User: How does this starting minibinder sit on its target, the bacterial ADP-ribose pyrophosphatase NudF?

Target: MTKPVTPLLAADTIIELTDYPNRPIVLIERAYPPYGWAIPGGFVDVGERIEHAAVREAQEEVGLKVALMALLGLYSDPSRDARGHTVTAVYVAVASGSPVAADDAKNCQIFNIDALPEQLAFDHAQVLMHYKAFRATGQVTPLPIM

Starting design: GFIPFERLSPKQQRYLRQYFRDVSNMTDDGLLERAVRNLNRMPVEDPVYLHQAEAVMRALEAQIRRTGSPRAARLLARARELRARQ

Predicted starting complex, target first:
Amino acid sequence: MTKPVTPLLAADTIIELTDYPNRPIVLIERAYPPYGWAIPGGFVDVGERIEHAAVREAQEEVGLKVALMALLGLYSDPSRDARGHTVTAVYVAVASGSPVAADDAKNCQIFNIDALPEQLAFDHAQVLMHYKAFRATGQVTPLPIM
Amino acid sequence: GFIPFERLSPKQQRYLRQYFRDVSNMTDDGLLERAVRNLNRMPVEDPVYLHQAEAVMRALEAQIRRTGSPRAARLLARARELRARQ
């Protein structure tokens, strides 16, 4: 009997800081390839709810206790992660406080959504483009045309 | 350079545990070929690179034992080349 082989599942969280003007977001700077800025997040453990992984990874990576507000979308292009086929669920969340980068990140910073960094890892440039639309209209990530 | 599993970050360890489980379940030459192609696309300085390469090589060795597949044998030779590039 063959066990199923499935994509790895991740959760990423766009964290809006409510105690800063214009509710900027938090990004991490990766210390390892792929280099660039990334939305905080990581992989879901077996036995863990995906929402719990989103909250846990936010605390682990940037030291913030978040409240999840919305599911922005699923990002499932088989090539989005060079290591292997991954799917990520991207949440929008709120938090307050000052982010602190985890030991395995190069840095973390607060960004106004009108001044996002140019070099973004994975497919996060596309994700943040969809987030800007969500912030303006409330519409979540559009479904791809198949 | 090589970083032993226990010295990897918790995020990297979590990823690799899931990766090892998935690769160990690959009993199809097409899935194993995709795993080799992914390894070829990875930056060699990624801390998980050597761990993934060794897992893919072990899965290909198991596939060869199960099936005698000439395709799996060619893929193993390729995976060894990729592993040696670190």

Expert: All structures and binding outcomes here are computed, not measured. On binder helix 1, Lys11 forms a salt bridge with target Glu61, Arg14 pairs with target Asp45, Glu57 and Glu60, and Tyr15 rests against target Leu8, Phe43 and Arg83. Helix 2, the following loop and helix 3 also meet that arginine. Each step mutates the best binder so far, called the reference.

User: What do K11E and M26S do?

Expert: Predicted affinity decreases, so the start remains the reference. Binder Lys11 bonds to target Glu61 and the Gly41 backbone, while binder loop residue Met26 covers target Val5. Charge reversal near an acid and a smaller hydrophobic surface could both hurt, but the variant's placement is too uncertain to tell.

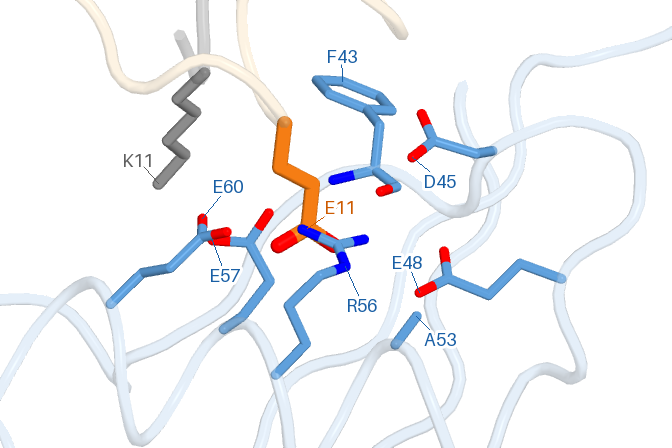
K11E is overlaid on the reference pose near target Asp45, Glu57 and Glu60, with the old side chain gray, the new orange and target residues blue. Each close-up shows one of several predicted models, with close polar atoms joined by dashes; some don't hold up in repeat predictions, and the text doesn't count them.

User: What about Q12M and Y19F in helix 1?

Expert: This pair lowers predicted affinity and is dropped. Binder Gln12 only grazes target Tyr32, as Tyr19 does target Leu8 and Arg83. Both mutations remove polar groups, but without a reliable pose the loss is unexplained.

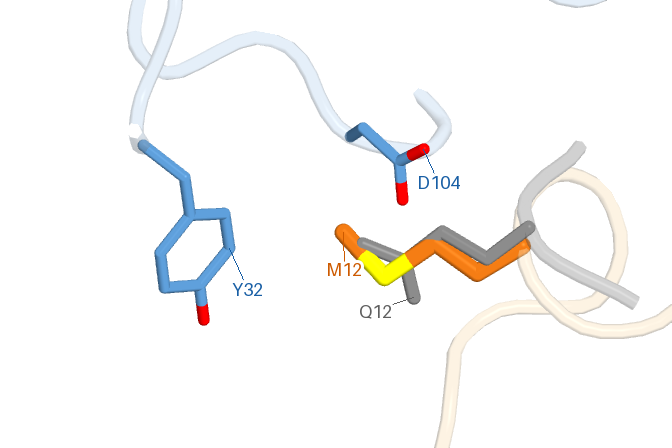
Q12M is shown with target Tyr32 and Asp104.

User: And N38M with M42Q?

Expert: Predicted affinity decreases, and the reference stands. Binder Asn38 in helix 2 lies against target Arg83 and Gly84, and binder loop residue Met42 also meets that arginine. Swapping their polar and nonpolar characters may disturb this fit, though the new contacts cannot be assigned confidently.

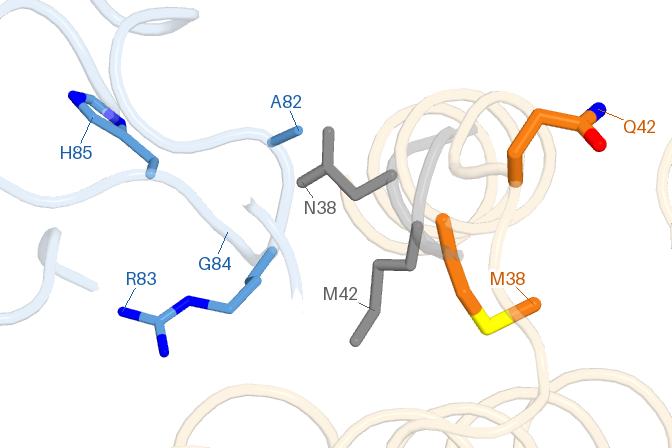
N38M and M42Q appear beside target Ala82, Arg83, Gly84 and His85.

User: How does D22Q fare?

Expert: Predicted affinity increases greatly, making this the reference. In helix 1, Asp22 hardly reaches target Val5, Thr6 and Leu8. Gln22 settles against Val5 and hydrogen-bonds to the Thr6 backbone. Its extra length and neutral amide, which can donate a hydrogen bond, probably suit this stretch better.

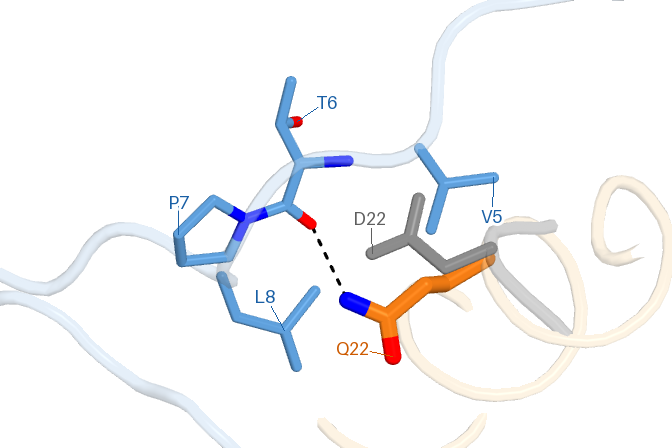
D22Q is shown with target Val5, Thr6, Pro7 and Leu8.

User: Does Y15F matter?

Expert: Predicted affinity is about the same, so Tyr15 stays. Either ring contacts target Leu8, Phe43 and Arg83, suggesting that the hydroxyl adds little.

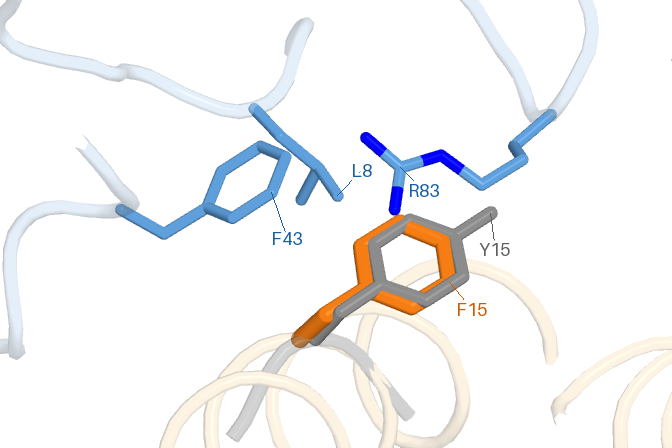
Y15F appears among target Leu8, Phe43 and Arg83.

User: What happens with Y19R and R41M?

Expert: They increase predicted affinity, and both carry forward. Unlike the loosely touching tyrosine, binder Arg19 packs against target Leu8 and Gly84 and hydrogen-bonds to Thr86 and the Gly84 backbone. In helix 2, Met41 keeps Arg41's contact with target Ala82 but loses its packing and backbone bond at Ser79. Binder Asn25 and Asn38 gain bonds to the backbones of target Pro4 and Ala82, respectively. Neither mutation can be credited alone.

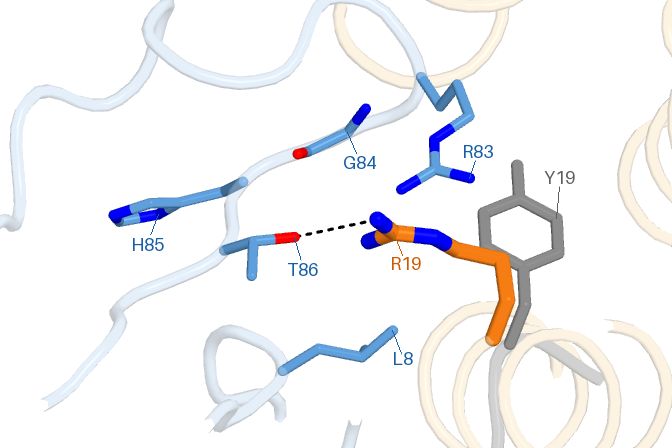
Y19R is shown with target Leu8, Gly84 and Thr86.

User: What about M41V plus E45V?

Expert: Predicted affinity decreases, so neither is kept. Binder position 41 still touches target Ala82, and loop position 45 still touches target Pro33, so contacts offer no explanation. Branched valine may be less comfortable in helix 2.

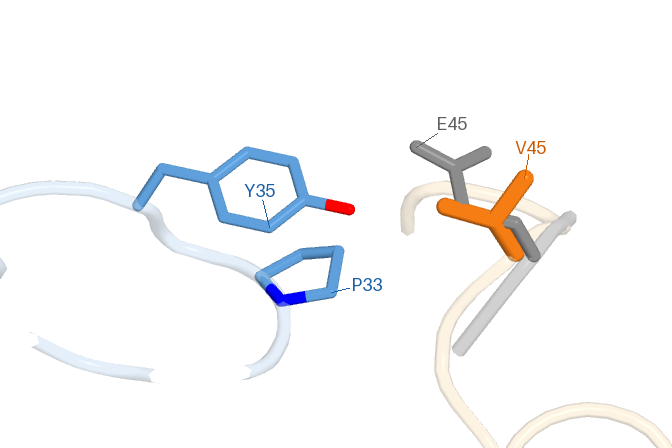
E45V appears beside target Pro33 and Tyr35.

User: And Q18L with P43S?

Expert: This step increases predicted affinity and becomes the reference. In helix 1, Leu18 gives up glutamine's bond to the target Val44 backbone, keeps Leu8 and adds Phe43, plausibly a better match for that hydrophobic patch. Binder loop residue Ser43 meets target Pro33 as proline does. Binder Glu45 gains a hydrogen bond to target Tyr35, while Asn25 loses its bond to target Pro4. The mutations' separate shares are unknown.

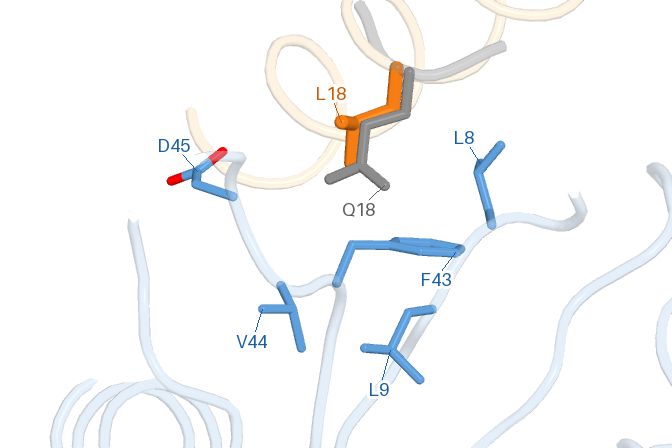
Q18L is shown with target Leu8, Phe43 and Val44.

User: What do Y15W and Q52W do?

Expert: Predicted affinity decreases sharply, and both are discarded. Binder Trp15 retains target Phe43 and Arg83 but loses Leu8. In helix 3, Trp52 forfeits glutamine's bond to the target Arg83 backbone and finds no lasting contact. Binder Arg19 gains a bond to that backbone but stops packing against target Gly84. Either bulky ring could be responsible.

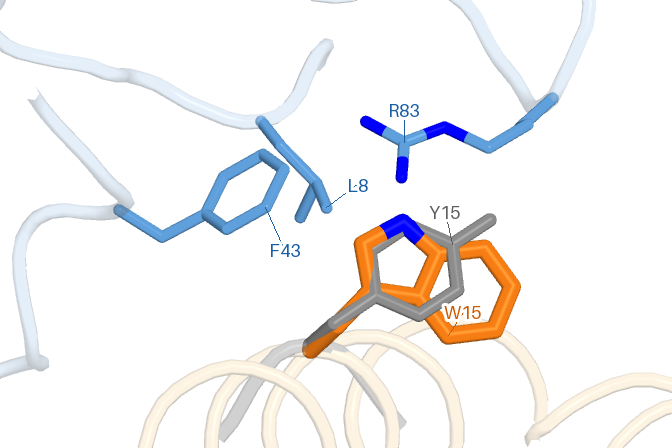
Y15W appears among target Leu8, Phe43 and Arg83.

User: How about Y15F together with R19Y?

Expert: Predicted affinity barely moves, leaving the reference in place. Binder Phe15 preserves the ring contacts, whereas Tyr19 loses arginine's hydrogen bonds and only brushes target Leu8 and Arg83. Binder Lys11 loses a salt bridge to target Glu57, packs against Glu61 and nears the like-charged Arg30. These shifts do not explain the level outcome.

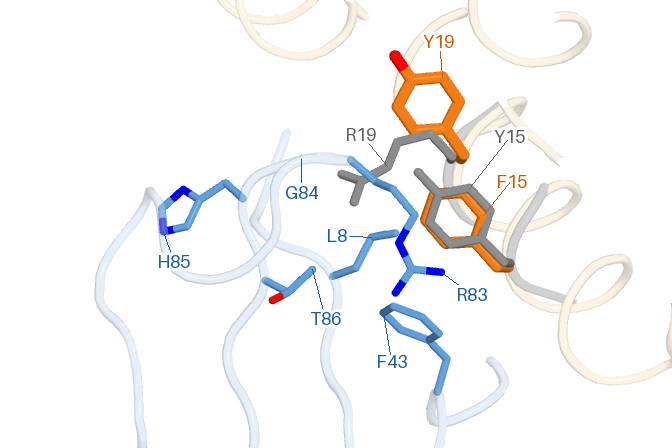
Y15F and R19Y are shown with target Leu8, Phe43, Arg83, Gly84 and Thr86.

User: And R19Y with A59V?

Expert: Predicted affinity is again similar, and neither is adopted. Binder position 59, in helix 3, has no stable target contact with either side chain. Tyr19 again gives up the bonds to target Gly84 and Thr86, so they appear dispensable in this background.

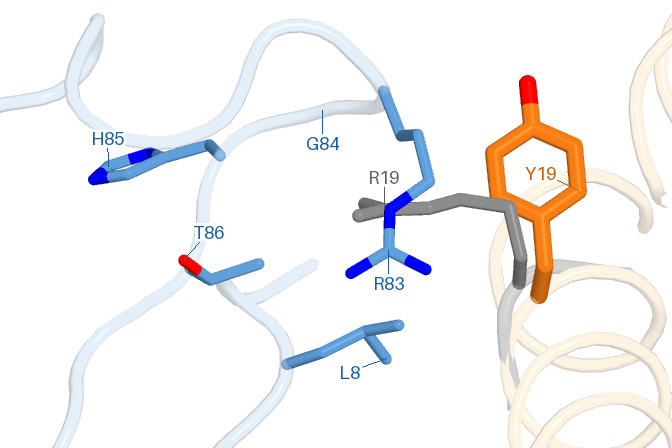
R19Y appears near target Leu8, Arg83, Gly84 and Thr86.

User: What comes of S9T and Q22S?

Expert: There is a decrease in predicted affinity, so the reference holds. Binder loop residue Ser9 hydrogen-bonds to target Asp104, while Thr9 merely rests against it. Ser22 loses glutamine's bond to the target Thr6 backbone and most of its contact with Leu8. Serine is probably too short, like the earlier aspartate, although S9T may contribute.

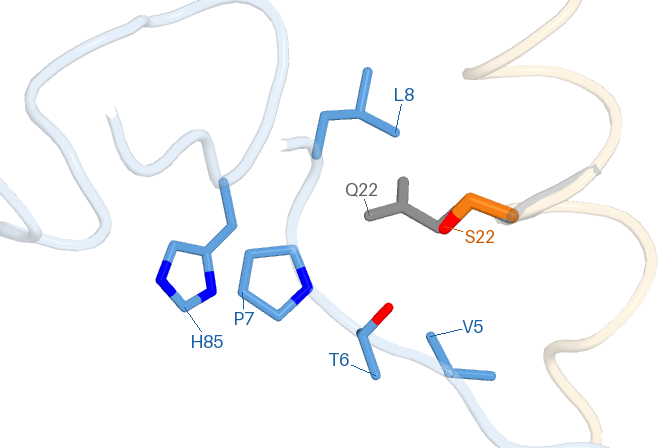
Q22S is shown with target Val5, Thr6 and Leu8.

User: What does E45D change?

Expert: Predicted affinity holds steady, and Glu45 stays. The shorter aspartate loses the hydrogen bond to target Tyr35, suggesting that this loop contact is worth little.

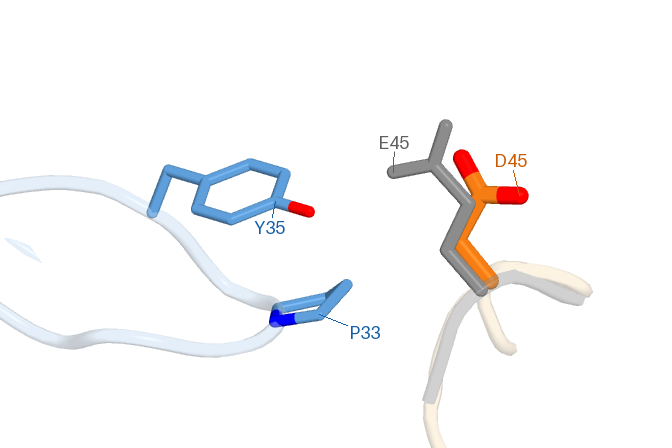
E45D appears beside target Pro33 and Tyr35.

User: What about Y15F alone on this reference?

Expert: It leaves predicted affinity essentially unchanged and is not kept. With Leu18 nearby in the binder, phenylalanine still matches tyrosine's packing against target Leu8, Phe43 and Arg83.

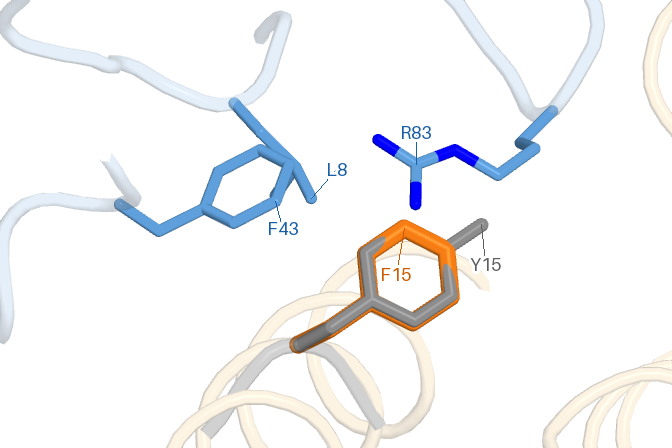
Y15F is shown with target Leu8, Phe43 and Arg83.

User: And R21M?

Expert: No real change in predicted affinity follows, so Arg21 remains. Both side chains only skim target Val46 from helix 1, which may be why removing the charge matters little. Binder Ser9 adds packing against target Asp104 without evident benefit.

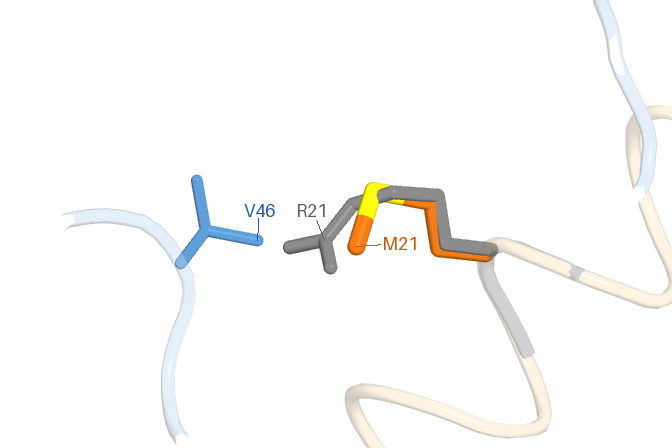
R21M appears next to target Val46.

User: How do D46E and Q52I fare?

Expert: They bring a large decrease in predicted affinity and are dropped. Binder loop residue Asp46 sits against target Pro33, which Glu46 scarcely touches. Ile52 cannot make glutamine's side-chain bond to the target Arg83 backbone. Elsewhere, binder Lys11 loses its bridge to target Glu57, Tyr15 its packing against target Arg83, and Asn38 its bond to target Ala82. Both steps replacing Gln52 fare badly, which implicates it without isolating it.

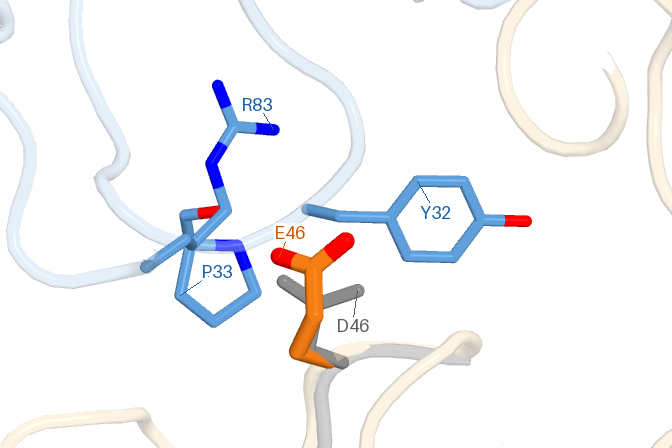
D46E is shown with target Tyr32, Pro33 and Arg83.

User: Which design is best overall?

Expert: The one carrying Q18L, Y19R, D22Q, R41M and P43S, with a confidently modelled interface and predicted affinity far above the start.

Its sequence: GFIPFERLSPKQQRYLRLRFRQVSNMTDDGLLERAVRNLNMMSVEDPVYLHQAEAVMRALEAQIRRTGSPRAARLLARARELRARQ

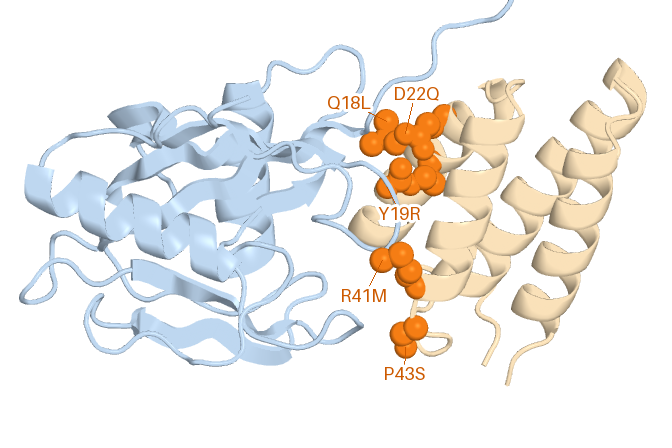
The whole complex shows the target in pale blue and the binder in pale orange, with side chains that differ from the start as orange spheres.

User: What does this target want from a binder?

Expert: The predictions most clearly favor binder Gln22, whose amide reaches the target Thr6 backbone. Along the same helix, they favor tyrosine or phenylalanine at 15 and probably leucine at 18 against target Leu8 and Phe43, with positive Lys11 and Arg14 facing the target's acids. Around target Arg83, binder Asn38, Met42 and especially Gln52 seem worth preserving. Binder positions 19 and 21 tolerate some variation, and 45 accepts either acid.

The predictions argue against short side chains at binder position 22. From paired mutations only, they also caution against an acid at 11, tryptophan at 15, valines at 41 and 45, and hydrophobic replacements for Gln52.